Side-chain changes in an antibody Fv modelled against indole-3-glycerol phosphate synthase

The target is indole-3-glycerol phosphate synthase (trpC) from Aeropyrum pernix.

Target sequence: MRDSFLQKAIASAKDRTSLLEEIAGNCSPKPGRPSLSSSIREWVYRVGGAVIAEYKRCSPSAGAISTLDPVSYVQATRDASAAYSVLTEPNWFCGSIELIPYFARYKPVLAKDFIVSETQIRIAACMGASAALLIMEALTPRELQELAAAASRYGVEVLVETPDASHAVEASRLAPGSIIGVNSRDLKTLRVDYEAMLREVSKAREQLPGEVILVAESGIDSPDKALKAFKAGAQAILVGTAFMKNPQLREKILAELLQIP

Starting Fv, with VH and VL each numbered sequentially: VH: EVQLVQSGAEVKKPGESLKISCKGSGYSFTSYWIEWVRQMPGKGLEWMGEIDPSDSYTKYEKNFKGQVTISADKSISTAYLQWSSLKASDTAMYYCARGTEWDLSPKYAFDIWGQGTLVTVSS VL: EIVLTQSPGTLSLSPGERATLSCRSSQELVHDDSNTYLHWYQQKPGQAPRLLIYKVSNRDSGIPDRFSGSGSGTDFTLTISRLEPEDFAVYYCMQGTHYPLTFGGGTKVEIK

The two are predicted to dock like this:
Amino acid sequence: MRDSFLQKAIASAKDRTSLLEEIAGNCSPKPGRPSLSSSIREWVYRVGGAVIAEYKRCSPSAGAISTLDPVSYVQATRDASAAYSVLTEPNWFCGSIELIPYFARYKPVLAKDFIVSETQIRIAACMGASAALLIMEALTPRELQELAAAASRYGVEVLVETPDASHAVEASRLAPGSIIGVNSRDLKTLRVDYEAMLREVSKAREQLPGEVILVAESGIDSPDKALKAFKAGAQAILVGTAFMKNPQLREKILAELLQIP
Amino acid sequence: EVQLVQSGAEVKKPGESLKISCKGSGYSFTSYWIEWVRQMPGKGLEWMGEIDPSDSYTKYEKNFKGQVTISADKSISTAYLQWSSLKASDTAMYYCARGTEWDLSPKYAFDIWGQGTLVTVSS
Amino acid sequence: EIVLTQSPGTLSLSPGERATLSCRSSQELVHDDSNTYLHWYQQKPGQAPRLLIYKVSNRDSGIPDRFSGSGSGTDFTLTISRLEPEDFAVYYCMQGTHYPLTFGGGTKVEIK
């Protein structure tokens, strides 16, 4: 039986967690970490939408995306980003938990990995992360609830990544208070379905309370796509490869957003 | 040798059901997606959808969703395209193709194609 | 939905001539891995399509070196450096990373 990429990533994450427990010991979450949700809400209030800039050096399908270093990326993106999404997964995304501090001193950081244990959440917070990613498709409902509860105990917010509106509603029920993402990337094929993502964001917005923060993920590589995601009901967008290739794209998106009446 | 062999041509009337097949051989059937492509008479190629034969996970193009069913039986290395009620507008050539291998360096190309199944729907 | 526009619709040439086929995407095809998954297929009359070129410029196994692909952004080209009698066919481009997967409308290369 062939293991999917997601199954391989989960197995790898379990192995990595054992090593992390041995190395990191009993570190405590850093004090004074800023709130991801508060930053998103502030940007929505001020300009009608928020941008989460993702630092991602590699991808599963081809390896290296960019050689841009974290300092240069921050300099190009920080003034107009509400937050950073930082890949910490080392095998397919060339990430590391050690990247978190480079970003956390400037903005709230979402630690982006295949999170399967509370140890990963605690260690991300030790490095300064404000939030952690939970992938709904990688977790049973009970696991999602348990990891969200653990995150709360460590003072870590949760972004739950979901494939569609029905899962977004269920995620909000299972993990109350979490930020909800709708991902245009199919986790089995790694292909992007931007139009379906827009429909599912719109459906999710209709079914979720207005205070629930909704994030559109993946496939946003132009100002037009960004504006459409905001119009569909997302409060934030998460942009990776397009920003790694053209960090100035973020400012173009902001300029377009400010021109909407 | 690696090949996809499709079931033979079909002549049907509107309202009839139909299930056509695509059998893979010479490779690990569950290691690749199977794609379905329609070609209407004198027209180009249209992607209909795909299936992962290992677990039957499917994706459909929006206009075909609910109009056809894509399925697979991995025990006999066979994928299927199925209509519950054919329309005259379903008259076309239908190809199956081997899609991307599930690995870390996918091509996302269709490298092996079946010979096609001509479906004719007329009253 | 990504629209792939091929031009010309028909290209009438003699054997030995150079063929240049264009495929234009309605948007950039950059995938998360910075690769471009734009592919070319050949379809002869009465036959199934055959993969020629994958990921813009890579020839599939067994494809003659007279076939080459190039391009970036939204503009892509298939070149046949000198046409052979067996090359008179319809050529399709396809993008493989954005749902729905889409083909171009095709370019028919026919004998003048």
């Amino acid at each position: 039986m062939r293991d999917s990429f997601l199954q391989k990533a989960i197995a790898s994450a379990k192995d990595r967690t054992s090593l992390l427990e041995e190395i990191a010991g009993n570190c405590s979450p850093k004090p004074g970490r800023p709130s991801l949700s508060s930053s998103i809400r502030e940007w929505v209030y001020r300009v009608g939408g928020a941008v989460i800039a993702e630092y991602k050096r590699c991808s599963p399908s081809a390896g290296a995306i960019s050689t841009l270093d974290p300092v240069s990326y921050v300099q190009a993106t920080r003034d107009a980003s509400a937050a950073y999404s930082v890949l910490t997964e080392p095998n397919w995304f060339c990430g590391s938990i050690e990247l978190i501090p480079y970003f956390a001193r400037y903005k709230p950081v979402l630690a982006k990995d295949f999170i399967v244990s509370e140890t990963q959440i605690r260690i991300a917070a030790c490095m300064g992360a404000s939030a952690a990613l939970l992938i709904m498709e990688a977790l049973t409902p009970r696991e999602l609830q348990e990891l969200a509860a653990a995150a709360s105990r460590y003072g870590v917010e949760v972004l739950v990544e979901t494939p569609d509106a029905s899962h977004a509603v269920e995620a909000s029920r299972l993990a109350p208070g979490s930020i909800i993402g709708v991902n245009s990337r199919d986790l089995k094929t790694l292909r992007v379905d931007y139009e379906a993502m827009l429909r599912e964001v719109s459906k999710a917005r209709e079914q979720l309370p207005g205070e629930v923060i909704l994030v559109a993920e993946s496939g946003i590589d132009s100002p037009d796509k960004a504006l459409k995601a905001f119009k569909a009901g997302a409060q934030a967008i998460l942009v990776g490869t397009a920003f790694m290739k053209n960090p100035q794209l973020r400012e173009k998106i902001l300029a377009e957003l400010l021109q909407i009446p | 040798e690696v090949q996809l062999v499709q079931s033979g041509a079909e002549v049907k009337k509107p309202g009839e059901s139909l299930k056509i097949s695509c059998k893979g051989s010479g490779y690990s059937f569950t290691s690749y997606w199977i794609e379905w492509v329609r070609q209407m008479p004198g027209k180009g190629l249209e992607w209909m959808g795909e299936i992962d034969p290992s677990d039957s996970y499917t994706k459909y193009e929006k206009n075909f969703k609910g109009q056809v069913t894509i399925s697979a039986d991995k025990s006999i290395s066979t994928a299927y395209l199925q209509w519950s009620s054919l329309k005259a507008s379903d008259t076309a050539m239908y190809y199956c193709a081997r899609g991307t291998e599930w690995d870390l360096s996918p091509k996302y190309a269709f490298d092996i194609w079946g010979q096609g199944t001509l479906v004719t729907v007329s009253s | 939905e990504i629209v792939l526009t091929q031009s010309p619709g028909t290209l009438s040439l003699s054997p030995g001539e150079r063929a240049t086929l264009s495929c234009r995407s309605s948007q950039e095809l950059v995938h998360d891995d910075s690769n471009t998954y734009l592919h070319w297929y050949q379809q002869k009359p009465g036959q199934a399509p055959r993969l020629l070129i994958y990921k813009v410029s890579n020839r599939d196994s067994g494809i003659p070196d007279r076939f080459s692909g190039s391009g970036s952004g939204t503009d892509f080209t298939l070149t046949i450096s000198r046409l052979e009698p067996e090359d008179f066919a319809v050529y399709y481009c396809m993008q493989g990373t954005h749902y729905p997967l889409t083909f171009g409308g095709g370019t028919k290369v026919e004998i003048k």

Every structure and effect described here is a computed prediction, and none rests on a binding measurement.

Step 1 makes VL E28S in CDR-L1 and VL K55W in CDR-L2, and predicted affinity stays as poor as at the start. Trading two charged side chains for a small polar one and a large aromatic one leaves the Fv without a reliable placement on the target. The starting Fv remains the working design.

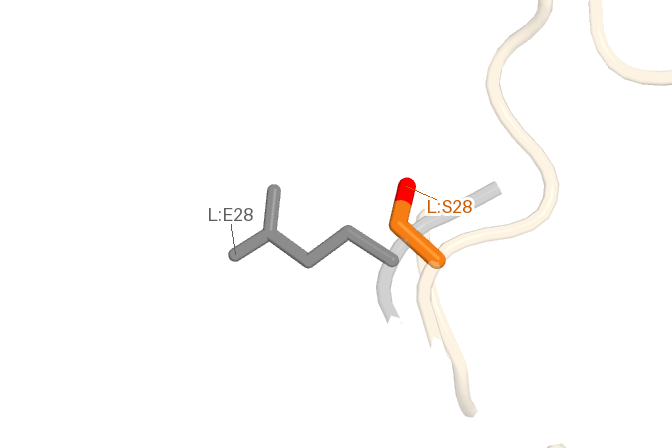
VL E28S, with the old side chain in gray and the new in orange; target residues, blue in these close-ups, are too distant to appear here. Here and below, any dashes link polar atoms that lie close in one sampled model; the text goes by what most predictions agree on, which may be fewer bonds.

Step 2, VL Y99G in CDR-L3, makes no difference to predicted binding. Glycine removes an aromatic ring and frees the backbone, but neither version docks convincingly, so there are no contacts to compare. The change is dropped.

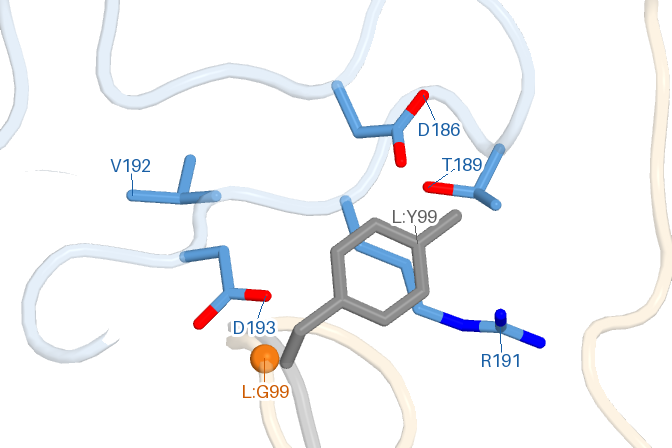
VL Y99G, with target D186, T189, R191, V192 and D193.

Step 3 combines VH E101Y in CDR-H3 with VL E28S and VL Y99W, and predicted affinity is no higher. Less negative charge and more aromatic surface do not produce a defined interface, and none of the changes is kept.

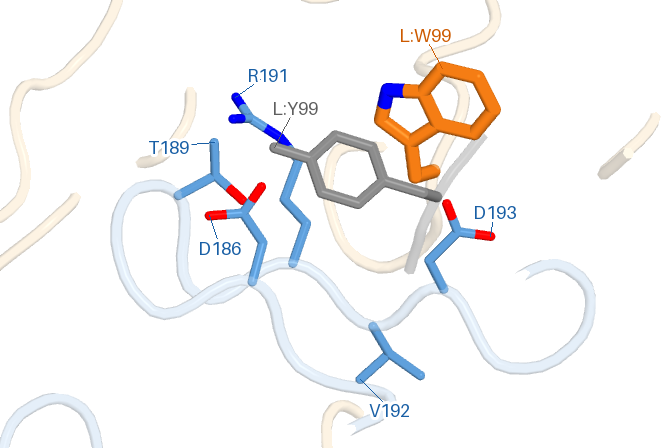
VL Y99W, with target D186, T189, R191, V192 and D193.

Step 4 makes VH E101Y alone, which leaves predicted binding equally poor. Replacing this acid with tyrosine is not enough to settle the Fv on the target, and the working design is unaltered.

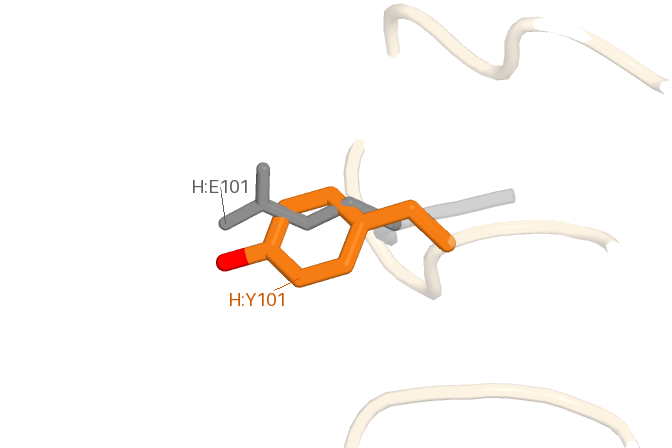
VH E101Y, with no target residue near enough to draw.

Step 5 pairs VH E101Y with VL T97D in CDR-L3 and is predicted to strengthen binding greatly. The Fv now has a defined position, in which VH Y101 rests against target R2 and VL D97 forms a main-chain hydrogen bond with the backbone of target V192. Comparison with step 4 shows that VL T97D makes the difference, although whether it needs VH Y101 is untested. A bond between backbones does not itself explain why aspartate outperforms threonine. Both changes enter the working design.

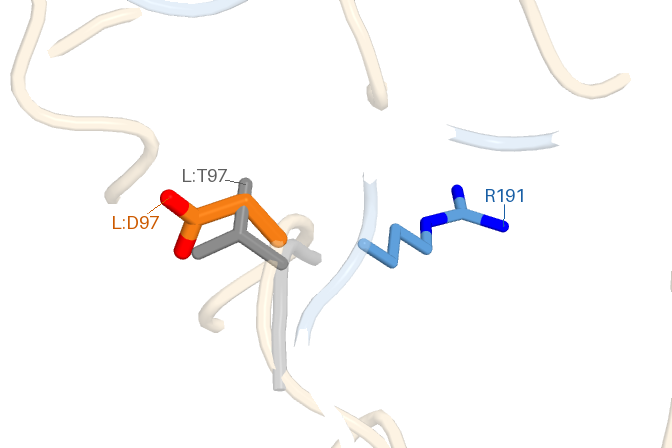
VL T97D, with target R191.

Step 6 introduces VH S105E in CDR-H3 together with VL E28S, and predicted affinity is higher. VL E28 grazes target D221, whereas the serine has no lasting contact, so the change may relieve repulsion between two acids. VH position 105 makes no persistent contact as either serine or glutamate. The two contributions cannot be separated, and both changes are carried forward.

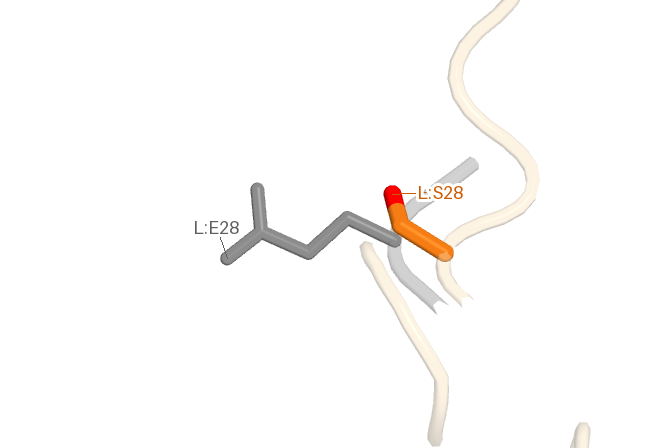
VL E28S, with no target residue within drawing distance.

Step 7 makes VL H31Y and VL S34G in CDR-L1 along with VL D97Y, a set predicted to weaken binding severely. In the working design, VL H31 lightly contacts target S61, R185, L190 and T241, VL S34 hydrogen-bonds to target K245, and VL D97 pairs with the backbone of target V192. The variant has no reliable placement. A larger ring at VL 31 may crowd its neighbors, and glycine cannot supply the serine hydroxyl, but no single cause is isolated. The set is discarded.

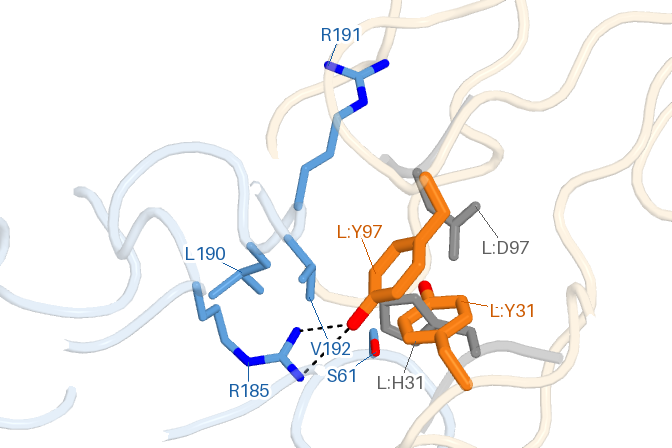
VL D97Y and VL H31Y, with target S61, R185, L190, R191 and V192.

In step 8, VH S54Y in CDR-H2 accompanies the reversion VH E105S, and predicted affinity is much lower. Neither position holds a steady contact with the target in the working design, yet the variant no longer docks convincingly. The contacts do not explain this loss, and neither change is kept.

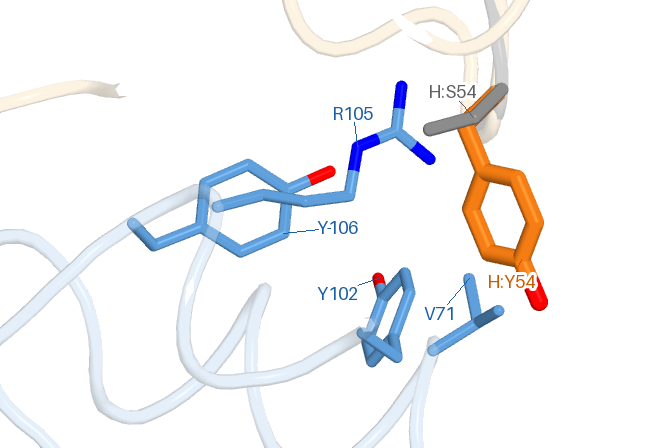
VH S54Y, with the old binder overlaid on the new pose and target V71, Y102, R105 and Y106 drawn.

Step 9 makes VL S34E and VL D97Y, which together are predicted to strengthen binding greatly. VL Y97 keeps the backbone pairing with target V192, lies against target L190, R191 and V192, and hydrogen-bonds to target R185 and the backbone of L190. Tyrosine plausibly suits this loop because it offers both a broad packing face and a polar tip. VL position 34 gives up its bond to target K245, instead contacting target I65 and S66 and hydrogen-bonding to the S66 backbone.

The neighboring residues adjust as well. VL D32 loses its salt bridge to target R185, settles against target G240 and approaches the like charge of target E54. Its side chain now bonds to the backbone of target T241, replacing a bond made by its own main chain, while VL D33 stops packing against target S61. Since step 7 also contains VL Y97, that loss probably reflects the accompanying CDR-L1 residues more than the tyrosine alone. VL E34 and VL Y97 both join the working design.

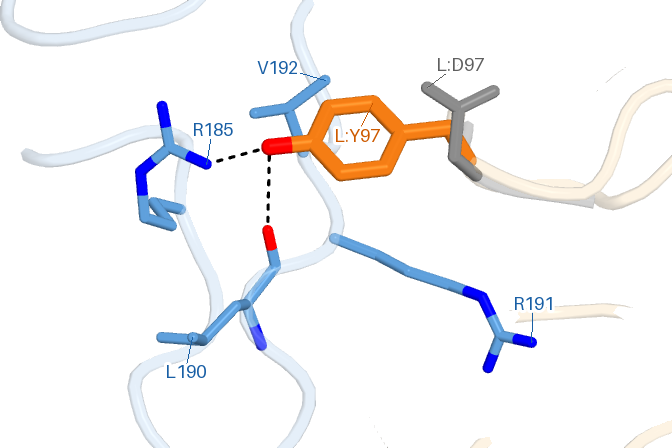
VL D97Y, with target R185, L190, R191 and V192.

Step 10 brings in VH S54D, VL H31F and VL D33E, and predicted affinity falls sharply. VL D33 hydrogen-bonds to target S61 and lies against target A62, whereas the longer glutamate finds no steady partner. VL position 31 exchanges a glancing contact with target F243 for packing against T241, and VH position 54, previously free, brushes target M1 and R2. Elsewhere, VH D52 and VH D55 lose their salt bridges to target K188. New contacts, including a salt bridge from VH E35 to target R191, apparently fail to compensate, and the working design stands.

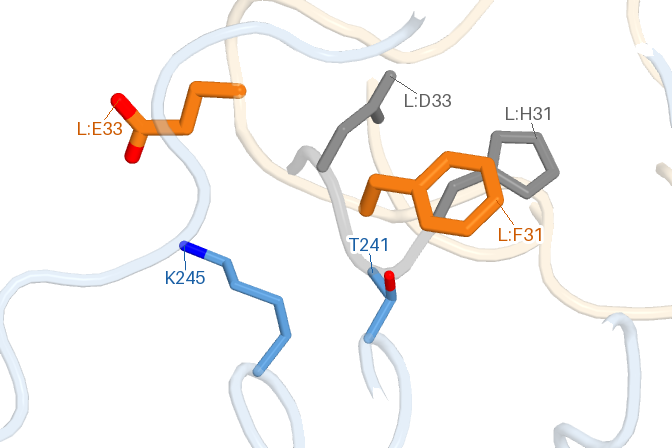
VL D33E and VL H31F, with the old binder overlaid on the new pose and target T241 and K245 drawn.

Step 11 combines VL D32T with the reversions VL E34S and VL Y97T and is predicted to weaken binding greatly. VL D32 forms a salt bridge with target K56 and hydrogen-bonds to the backbone of target T241 and A242, a role that neutral threonine is unlikely to fill. The reversions also remove the glutamate beside target S66 and the ring along target L190 to V192. The Fv loses its defined position, for which any of these changes could be responsible, and all are set aside.

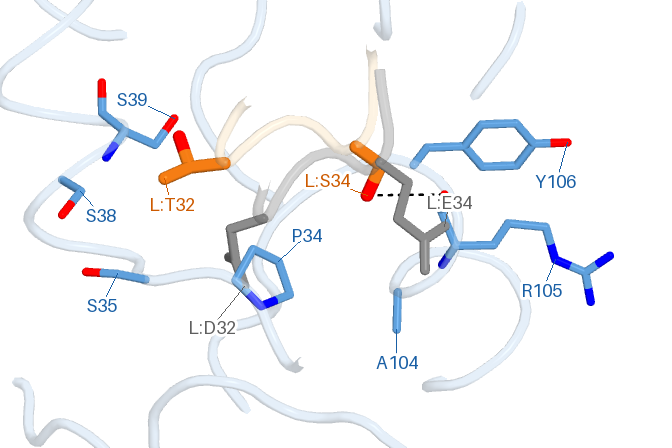
VL D32T and VL E34S, with the old binder overlaid on the new pose and target residues including P34, S38, R105 and Y106.

With VH E105S, VL Y97T and VL H98E in step 12, predicted affinity is far lower. Threonine is probably too short to reproduce the bonds from VL Y97 to target R185 and L190. Next to it in CDR-L3, an acid replaces the histidine ring that rests on hydrophobic target V192. No dependable complex remains, and the VH reversion, shared with step 8, may also contribute. The changes are not retained.

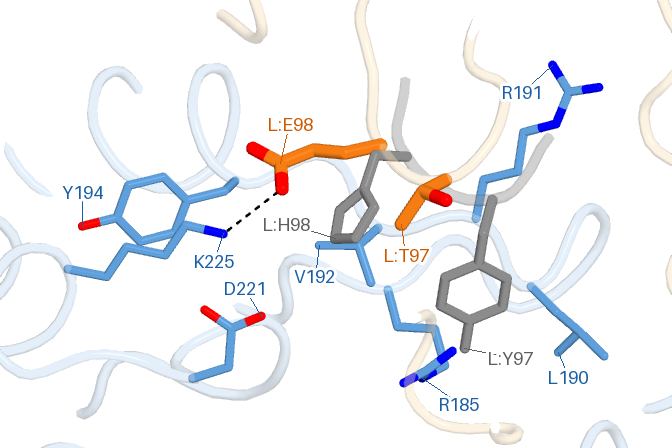
VL Y97T and VL H98E, with target R185, L190, R191, V192, Y194, D221 and K225.

Step 13, VL D33E with VL E34G, is predicted to weaken binding by a large margin. VL position 33 leaves target S61 and A62 for a salt bridge with target K245, and the glycine loses the contacts with target I65 and S66. In CDR-H3, VH W102 comes away from target F5 and W92, and VH D103 loses its salt bridge to target K8. These distant losses suggest that the whole Fv shifts, at a cost the new charge pair does not repay. Neither change is adopted.

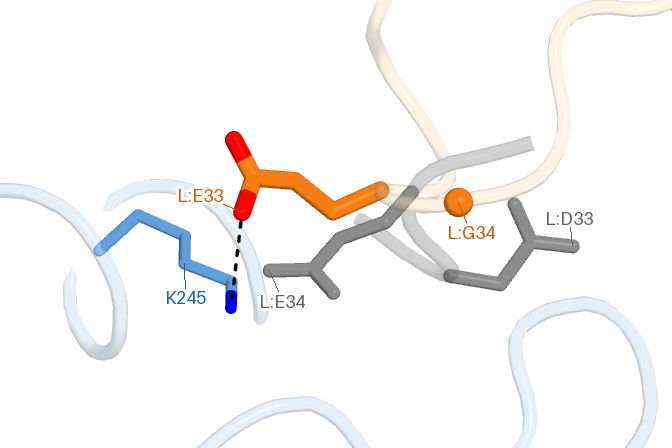
VL D33E and VL E34G, with the old binder overlaid on the new pose and target K245 drawn.

Step 14 makes VH Y108D in CDR-H3 and VL D32W, giving much lower predicted affinity. VH Y108 lies against target R191 and hydrogen-bonds to the backbone of target T189, and aspartate lacks both its ring and its reach. Tryptophan at VL 32 cannot form the salt bridge with target K56 and may be too bulky beside target G240 and F243. The variant has no reliable placement, the two effects are not separated, and both changes are dropped.

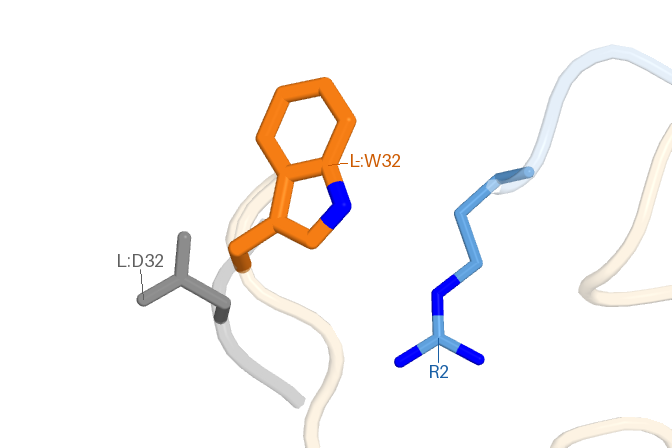
VL D32W, with the old binder overlaid on the new pose and target R2 drawn.

The best design overall is that of step 9, which differs from the start by VH E101Y, VH S105E, VL E28S, VL S34E and VL T97Y. Its predicted affinity is far higher than that of the starting Fv, and its interface is modelled with confidence.

Final sequence: VH: EVQLVQSGAEVKKPGESLKISCKGSGYSFTSYWIEWVRQMPGKGLEWMGEIDPSDSYTKYEKNFKGQVTISADKSISTAYLQWSSLKASDTAMYYCARGTYWDLEPKYAFDIWGQGTLVTVSS VL: EIVLTQSPGTLSLSPGERATLSCRSSQSLVHDDENTYLHWYQQKPGQAPRLLIYKVSNRDSGIPDRFSGSGSGTDFTLTISRLEPEDFAVYYCMQGYHYPLTFGGGTKVEIK

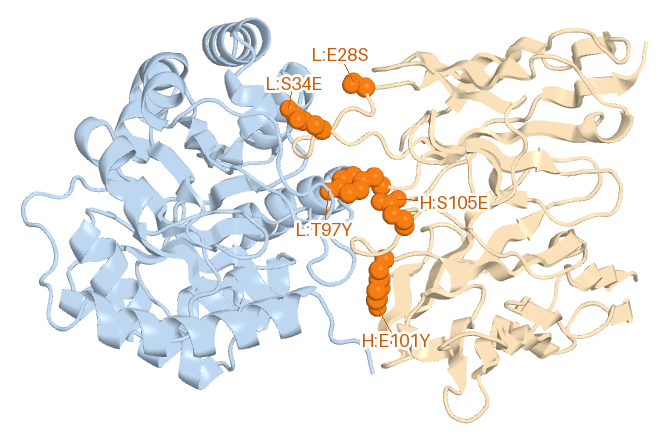
The whole final complex, with the target in pale blue, the binder in pale orange and side chains that differ from the start as orange spheres.

The predictions favor a binder that covers the target loop from R185 to D193 with aromatic side chains and matches its charges. VL Y97 and VL Y99 pack along this loop and pair with the backbone of target V192, supported by VL H98, VH W33 and VH Y108. Acids at VH 50, 52 and 55 meet target R191 and K188, and VH K59 meets target D186. In CDR-H3, the large ring of VH W102 covers target F5, P60, W92 and L190, VH D103 pairs with target R2 and K8, and VH Y101 rests on R2. Many of these positions are never varied, so their roles are inferred from the model alone.

In CDR-L1, the predictions favor a run of acids, with VL D32 facing target K56 and the T241 and A242 backbone, VL D33 at target S61, and VL E34 at target S66. Serine at VL 28 and glutamate at VH 105 are favored as a pair despite lacking steady contacts. Changes to avoid, each seen only in combination with others, include larger rings at VL 31, loss of the acid at VL 32, a longer acid at VL 33, glycine at VL 34, replacement of VH S54 or VH E105, and removal of the rings at VL 97, VL 98 or VH 108. New salt bridges bring no predicted benefit in the variants that also lose established contacts elsewhere.